The target is a DUF192 domain-containing protein from Nitrosomonadaceae, and the sequence here may be a single domain of it.

Target sequence: MLRSLSIAIFVLLLPAQACADTPAPPPVITLRILDHTLTAEIAHTPAAREKGLMHRSALEQNRGMLFIFPTVDIYGMWMLNTAIPLSVAFLDEQGIILNIANMAPFSTVPHYSAKPAKYALEMNLGWFTEKGITVGHQAHGLDQAPVAE

Starting design, a 70-residue minibinder: MSEKELKRLFKKMKKNKKALAAFKRMLRNVFMGPDADGVANGNLTEEELDIYLRHFKQFLKIYGPEALDQ

Co-folded model of the target and the binder:
């Protein structure tokens, strides 16, 4: 059975009201790999991981998403509902890049971590290659990451 | 590997209790991924089977075909 969640969900961000402030922006983390800095939105809850970058039409330069998994395991990504061309780096608990995959929009080709991973970092397609980043390089700054739910 | 051989190994995987459980676990670790419990359905459409076979190729790459032998 295929998960057919091709429903275009319009997320209307309205203040509840009332007298309340607007919803807080998604949490972000600053990471560094080699001499390159990036800002990643944090997906550490089941809902945030499930949503991912779905319904986004673009990522700003040097912006991405850090998925934080609840356990160290083999994890997979696919692009069934994602329009942005992405590269993913799977990271171990120390932030070491295990493997990098390039992911076409709307593709059902699965991309798994090569080894048990704790994190996945999604950036615009080609970002890692452009920066000379490869397997064995380390993402620094993960000590500031929240604990996965 | 030919599509025929892949389908043969997929059927072999489904008959091996440990291999099936490991493959289902791998499917559950894809966010918004295919239904892991559906792997054993007797009435898979051609599209559903193709999706499972794409994931099963990755399973064989990660764990090796020896994972299908007890």
């Amino acid at each position: 059975m295929l998960r057919s969640l091709s429903i275009a969900i319009f997320v209307l961000l309205l203040p509840a009201q009332a007298c309340a402030d607007t919803p807080a922006p998604p949490p972000v983390i600053t990471l560094r790999i080699l001499d390159h800095t990036l800002t990643a939105e944090i997906a550490h809850t089941p809902a945030a991981r499930e949503k991912g970058l779905m319904h986004r039409s673009a990522l700003e330069q040097n912006r991405g998403m850090l998925f934080i998994f609840p356990t160290v395991d083999i994890y997979g990504m696919w692009m069934l509902n994602t329009a942005i061309p992405l590269s993913v780096a799977f990271l171990d608990e120390q932030g070491i890049i295990l493997n990098i995959a390039n992911m076409a929009p709307f593709s059902t080709v699965p991309h798994y971590s090569a080894k048990p991973a704790k994190y996945a970092l999604e950036m615009n397609l080609g970002w890692f290659t452009e920066k000379g980043i490869t397997v064995g390089h380390q993402a620094h700054g993960l000590d500031q990451a929240p604990v996965a739910e | 590997m030919s599509e025929k051989e892949l389908k043969r190994l997929f059927k072999k995987m489904k008959k091996n209790k440990k291999a099936l459980a490991a493959f289902k676990r791998m499917l559950r670790n894809v966010f918004m991924g295919p239904d892991a419990d559906g792997v054993a359905n007797g009435n898979l459409t051609e599209e559903e089977l193709d999706i499972y076979l794409r994931h099963f190729k990755q399973f064989l790459k990660i764990y090796g075909p020896e994972a299908l032998d007890q």

The site consists mostly of loops. One target stretch runs from Asp73 to Leu80, offering backbone hydrogen bonds and the ring of Trp78, and another includes Pro110 and Tyr112. Helical Arg49 and Glu50 also contribute. The binder meets this surface with helix 2, the loop after it, and helix 4.

All structures and outcomes here are computed, and none has been checked by experiment. Each mutant is built on and compared with the parent, the best design up to that point.

## Mutant 1: Arg54Gln

Arg54Gln, in helix 4, is favored by the calculation and is carried forward. The arginine hydrogen-bonds to target Thr108 and rests against Pro110, while glutamine keeps only the Pro110 contact. That hydrogen bond appears dispensable, and a neutral side chain may suit this uncharged patch better.

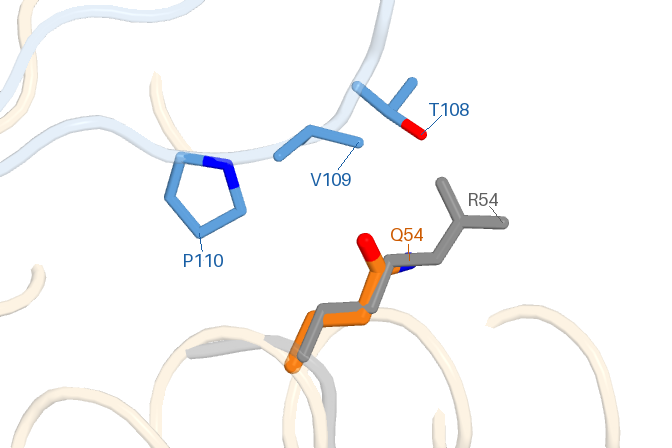
Arg54Gln near target Thr108, Val109 and Pro110, with the old side chain gray, the new one orange and target residues blue. These views use one predicted model apiece and draw its polar contacts as dashes; a bond that most other predictions lack is treated as absent in the text.

## Mutant 2: Arg25Pro and Phe31Ile

With Arg25Pro and Phe31Ile, predicted binding is far weaker, so the parent stays. In the parent, Arg25 of helix 2 forms a salt bridge with target Asp73, and loop residue Phe31 lies against target Arg49, Phe69, Tyr75 and Met77. The mutant cannot be placed reliably on the target. Proline removes the charge and may distort the helix, but either change could be responsible.

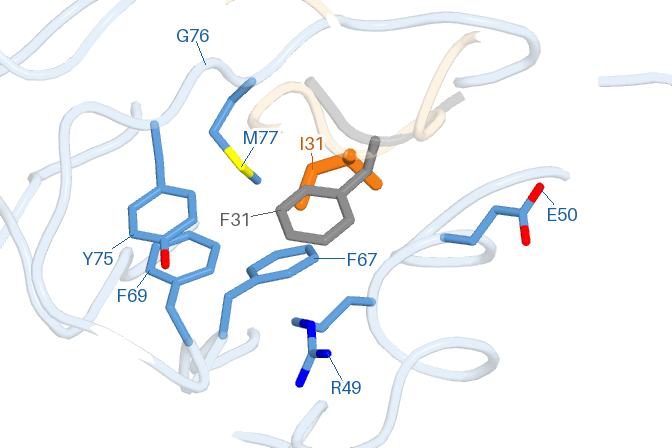
Phe31Ile beside target Arg49, Phe69, Tyr75 and Met77.

## Mutant 3: Ala19Lys and Phe31Pro

The calculation strongly favors Ala19Lys with Phe31Pro, and this mutant becomes the parent. Position 19, in helix 2, has no stable target contact with either residue. Pro31 keeps target Arg49 and Met77 and exchanges Phe69 and Tyr75 for Phe67. Its neighbors also gain: Met26 makes a backbone hydrogen bond to target Tyr112, Val30 reaches target Met77, and Met32 reaches target Leu80. Proline may hold the loop in a shape that fits the site, although it is not tested alone.

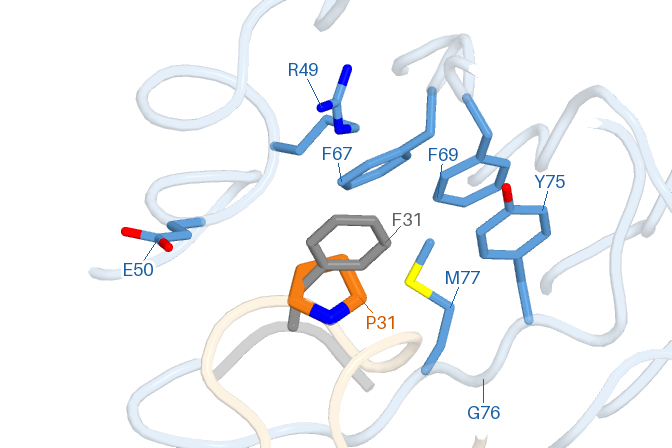
Phe31Pro among target Arg49, Phe67, Phe69, Tyr75 and Met77.

## Mutant 4: Lys19Ala and Ala22Ile

Lys19Ala and Ala22Ile give stronger predicted binding, and both are kept. Neither helix 2 position engages the target steadily before or after, so the contacts do not explain the gain. The return to alanine does suggest that the previous improvement does not depend on Lys19.

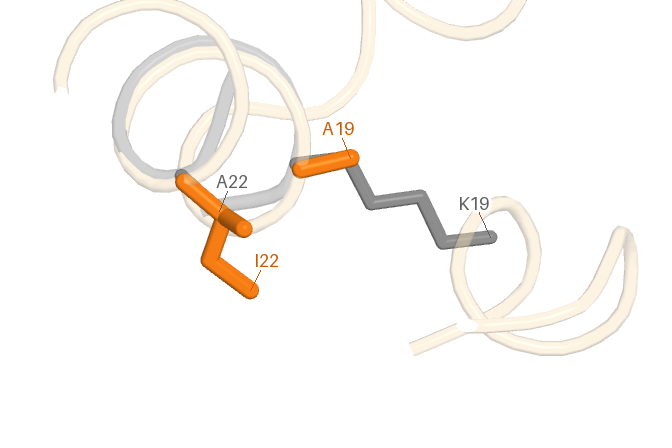
Lys19Ala and Ala22Ile, with no target residue close enough to draw.

## Mutant 5: Ile51Arg

Ile51Arg leaves predicted binding about the same and is not adopted. This helix 4 position still leans on target Trp78, plausibly because arginine can also lie along an aromatic ring. The backbone hydrogen bond to Trp78 moves from binder Met32 to Pro31, and binder Gln54 loses a contact that it makes with target Val109 in the parent.

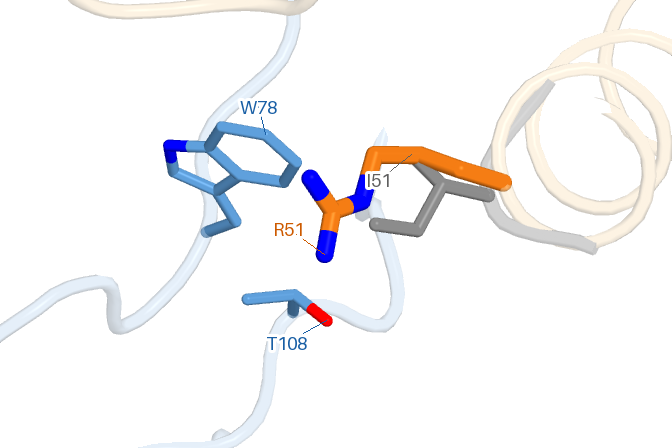
Ile51Arg next to target Trp78 and Thr108.

## Mutant 6: Ala21Lys and Gly42Asp

The calculation is essentially indifferent to Ala21Lys with Gly42Asp, and the parent is retained. Position 21 is in helix 2 and position 42 in a loop. Neither has a lasting target contact in either design, which may be why the added charges are tolerated.

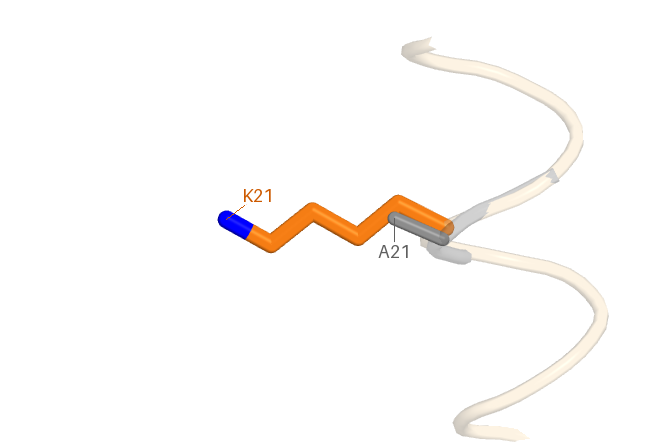
Ala21Lys, with no target residue within drawing range.

## Mutant 7: Pro34Trp and His55Ile

Pro34Trp with His55Ile is strongly disfavored and is dropped. Loop position 34 still touches target Trp78. In helix 4, Ile55 stays against target Pro110 and Tyr112 but cannot make histidine's hydrogen bond to Tyr112. Binder Val30 trades target Met77 for Pro110. At target Trp78, binder Ile51 loses contact and Met32 replaces its backbone hydrogen bond with packing. The lost hydrogen bonds may account for the decline, but the two changes cannot be separated.

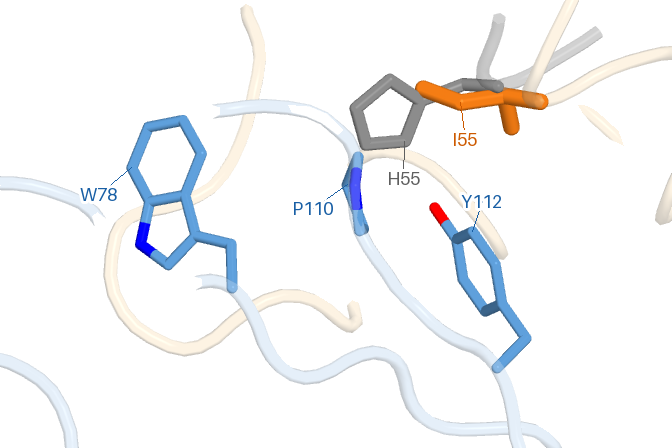
His55Ile with target Trp78, Pro110 and Tyr112.

## Mutant 8: Leu27Trp and Ile51His

Leu27Trp and Ile51His make predicted binding much weaker, and neither is kept. Position 27, in helix 2, only grazes target Tyr112 with either side chain, and His51 remains on target Trp78. The backbone hydrogen bond to Trp78 passes from binder Met32 to Pro31, but that also happens in mutant 5 without a penalty. The contacts leave this result unexplained.

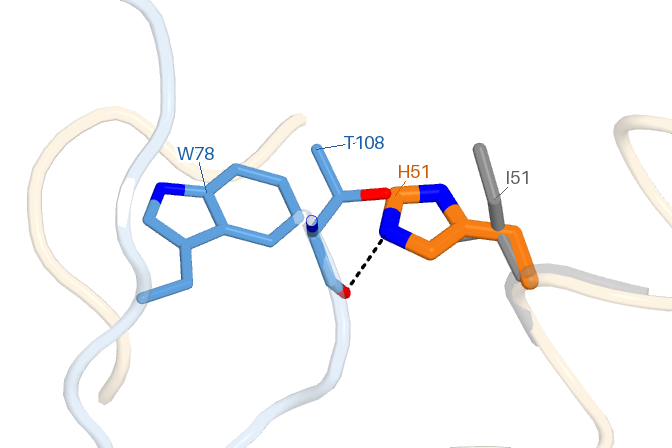
Ile51His alongside target Trp78 and Thr108.

## Mutant 9: Asn29Leu and Met32Tyr

Asn29Leu with Met32Tyr is disfavored by the calculation, so the parent stands. Asn29, at the end of helix 2, hydrogen-bonds to target Asp73 and the backbone of Ile74. Leucine loses these bonds, though it touches Asp73 and Tyr75 and preserves the backbone pairing with Gly76. In the binder loop, Tyr32 keeps methionine's contacts and adds target Met54. Packing is also lost between binder Val30 and target Met77, and between binder His55 and target Tyr112. The missing polar bonds are a plausible cause, which this pair alone cannot establish.

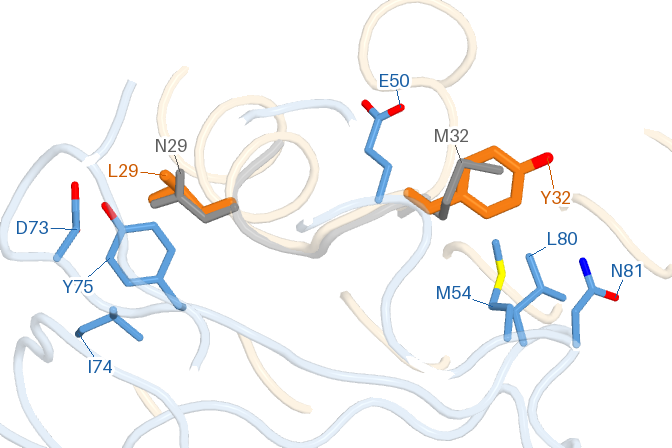
Met32Tyr and Asn29Leu with target Glu50, Met54, Asp73, Ile74, Tyr75 and Leu80.

## Mutant 10: Val30Ile and Ile62Thr

Predicted binding is weaker with Val30Ile and Ile62Thr, which are set aside. In the loop, Ile30 keeps target Gly76, Trp78 and Tyr112 but swaps Met77 for Pro110. In helix 4, the smaller, more polar Thr62 holds target Ile74 and loses Tyr112. Other contacts along that helix shift, with binder Ile51 leaving target Trp78 for Val109 and Pro110, which binder Gln54 gives up. Extra bulk at 30 or reduced hydrophobic cover at 62 could be the cause.

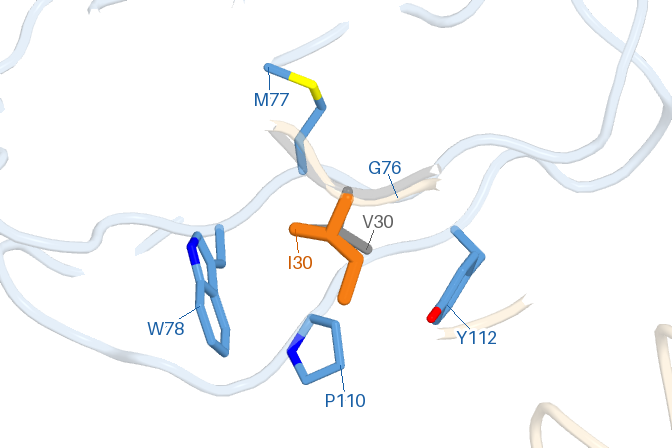
Val30Ile amid target Gly76, Met77, Trp78, Pro110 and Tyr112.

## Mutant 11: Asn29Val and Ile51Leu

The calculation heavily disfavors Asn29Val with Ile51Leu, and the parent is unchanged. Val29 touches only target Tyr75, losing the side-chain hydrogen bonds and also the backbone pairing with Gly76. Leu51 still meets target Trp78. Binder Val30 loses target Met77, and the bond to Trp78 again moves from binder Met32 to Pro31. Valine branches close to the backbone and may hinder the pairing, though Leu51 could share the cost.

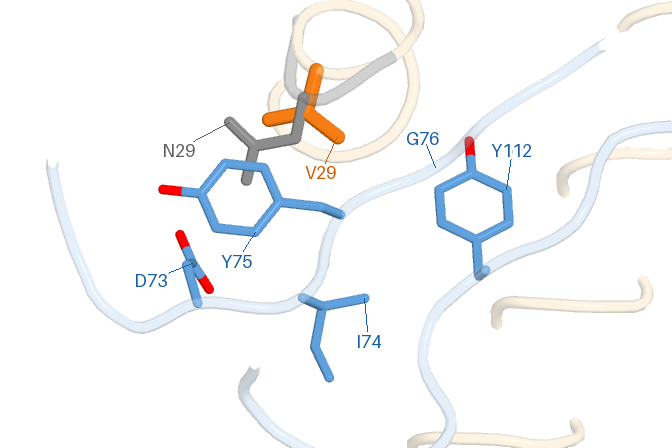
Asn29Val near target Asp73, Ile74, Tyr75 and Gly76.

## Mutant 12: Leu27Ile and Val30Pro

Leu27Ile and Val30Pro together give far weaker predicted binding and are discarded. Position 27 continues just to brush target Tyr112. Pro30 retains only target Gly76, giving up Met77, Trp78 and Tyr112. Binder Met26 also loses its backbone bond to Tyr112, and binder Pro34 comes away from Trp78. The contacts point toward proline fitting poorly here, although the change is not isolated.

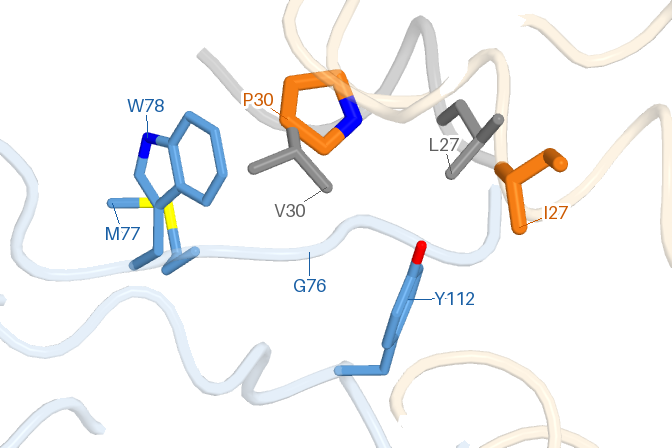
Val30Pro and Leu27Ile with target Gly76, Met77, Trp78 and Tyr112.

## Mutant 13: Asn29Asp and Ile62Lys

Asn29Asp with Ile62Lys is disfavored by a wide margin, leaving the parent in place. No dependable bound arrangement is predicted, so any explanation rests on the parent's contacts. Aspartate would put a negative charge beside target Asp73 and remove asparagine's hydrogen-bond donor. Lysine would bring a charge to the largely hydrophobic surface of target Ile74 and Tyr112. Either could be costly.

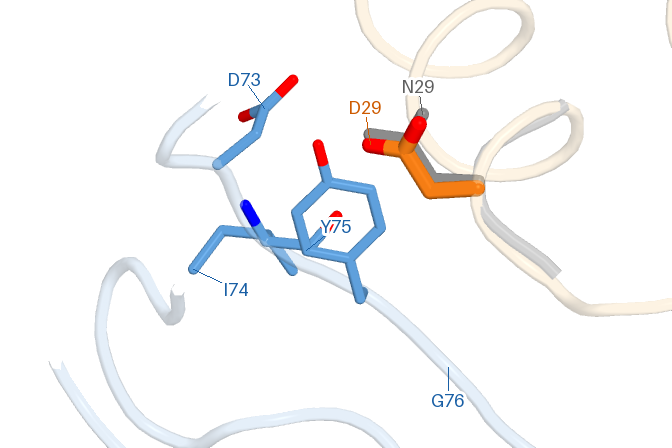
Asn29Asp laid onto the parent's pose, with target Asp73, Ile74, Tyr75 and Gly76.

## Mutant 14: Asn29Leu

On its own, Asn29Leu gives weaker predicted binding and is not kept. As in mutant 9, leucine preserves the pairing with target Gly76 but loses the hydrogen bonds to Asp73 and Ile74, and binder Val30 parts from target Met77. This change is enough to cause a decline without Met32Tyr, which supports a role for asparagine's amide.

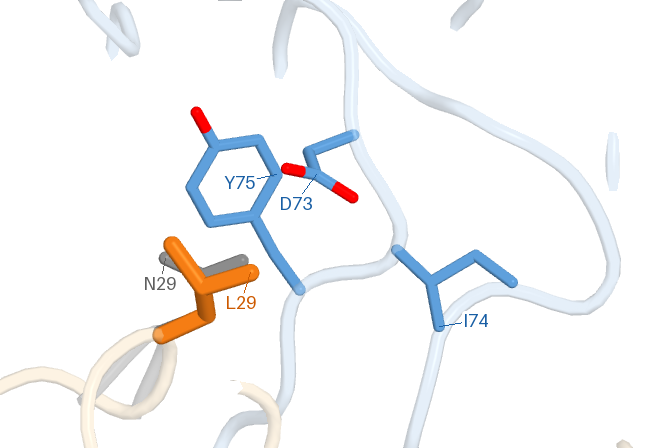
Asn29Leu beside target Asp73, Ile74 and Tyr75.

## Mutant 15: Arg25Lys and Gln54Met

Arg25Lys with Gln54Met comes out about level with the parent in the calculation and does not replace it. Lys25 maintains the salt bridge to target Asp73, and binder Met54 lies against target Val109 and Pro110 as glutamine does. A positive charge at 25 and a neutral side chain at 54 may matter more than the exact residues.

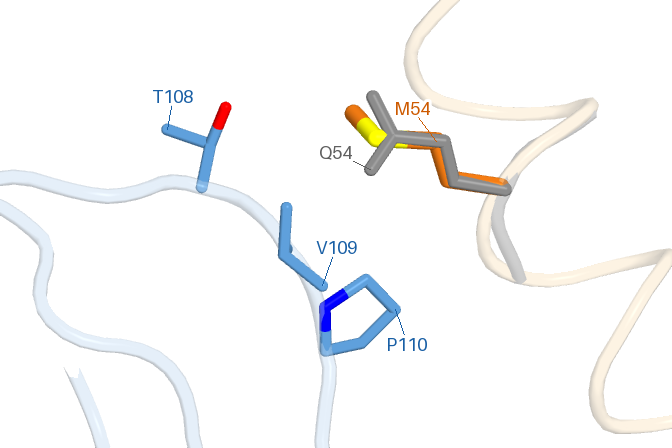
Gln54Met near target Thr108, Val109 and Pro110.

## Mutant 16: Met32Phe and Asn41Ser

Predicted binding hardly moves with Met32Phe and Asn41Ser, and the parent remains. Phe32 keeps the contacts with target Glu50 and Leu80 and the backbone bond to Trp78, and it adds target Met54. Loop position 41 has no consistent target contact with either residue. An aromatic ring seems to fit at 32 without evident benefit.

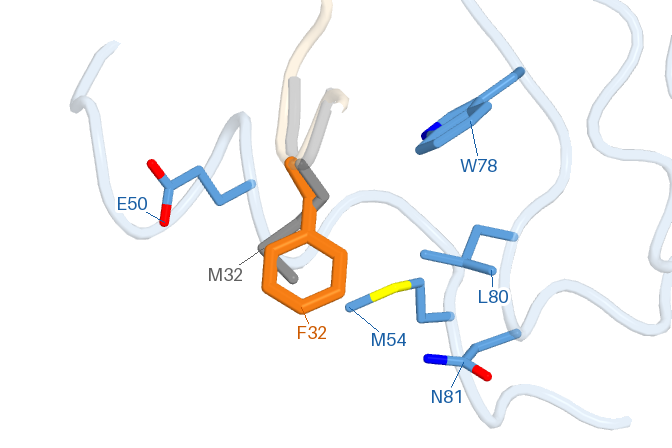
Met32Phe with target Glu50, Met54, Trp78 and Leu80.

## The final design and what the target wants

The best design overall is mutant 4, which differs from the start by Ala22Ile, Phe31Pro and Arg54Gln. Its predicted binding is far stronger than that of the start, and its interface is modelled with confidence.

Final sequence: MSEKELKRLFKKMKKNKKALAIFKRMLRNVPMGPDADGVANGNLTEEELDIYLQHFKQFLKIYGPEALDQ

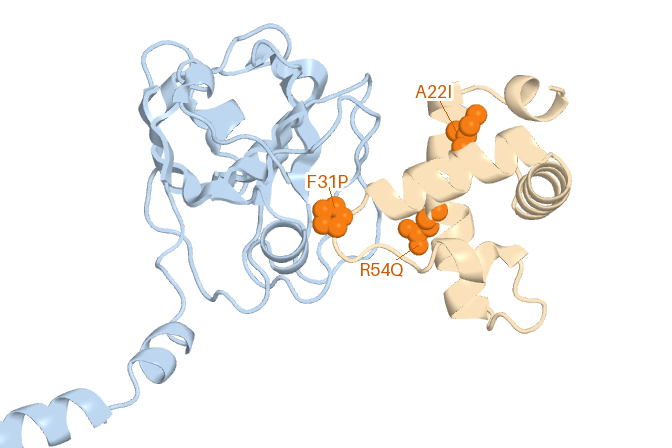
The final complex, with the target pale blue, the binder pale orange and side chains that differ from the start as orange spheres.

The predictions favor an interface centered on binder positions 29 to 32. Position 29 does best as asparagine, which bonds to target Asp73 and Ile74 while its backbone pairs with Gly76. The favored loop continues with a compact valine at 30 against target Met77, Trp78 and Tyr112, proline at 31, and a large hydrophobic residue, methionine or phenylalanine, at 32. In helix 2, either arginine or lysine at 25 can pair with target Asp73. Ile22 belongs to the best design but has no clear interface role.

Along helix 4, the calculation prefers a neutral side chain to arginine at 54 and accepts isoleucine or arginine at 51, over target Trp78. The favored designs keep His55 hydrogen-bonded to target Tyr112 and hydrophobic Ile62 on target Ile74 and Tyr112.

The clearest thing to avoid is losing the amide at 29. Proline at 25 or 30, extra bulk at 30, isoleucine at 55, and polar or charged residues at 62 also appear only in disfavored mutants, as do replacements of Leu27 and Pro34. Each of these comes paired with another change, so those warnings are less certain.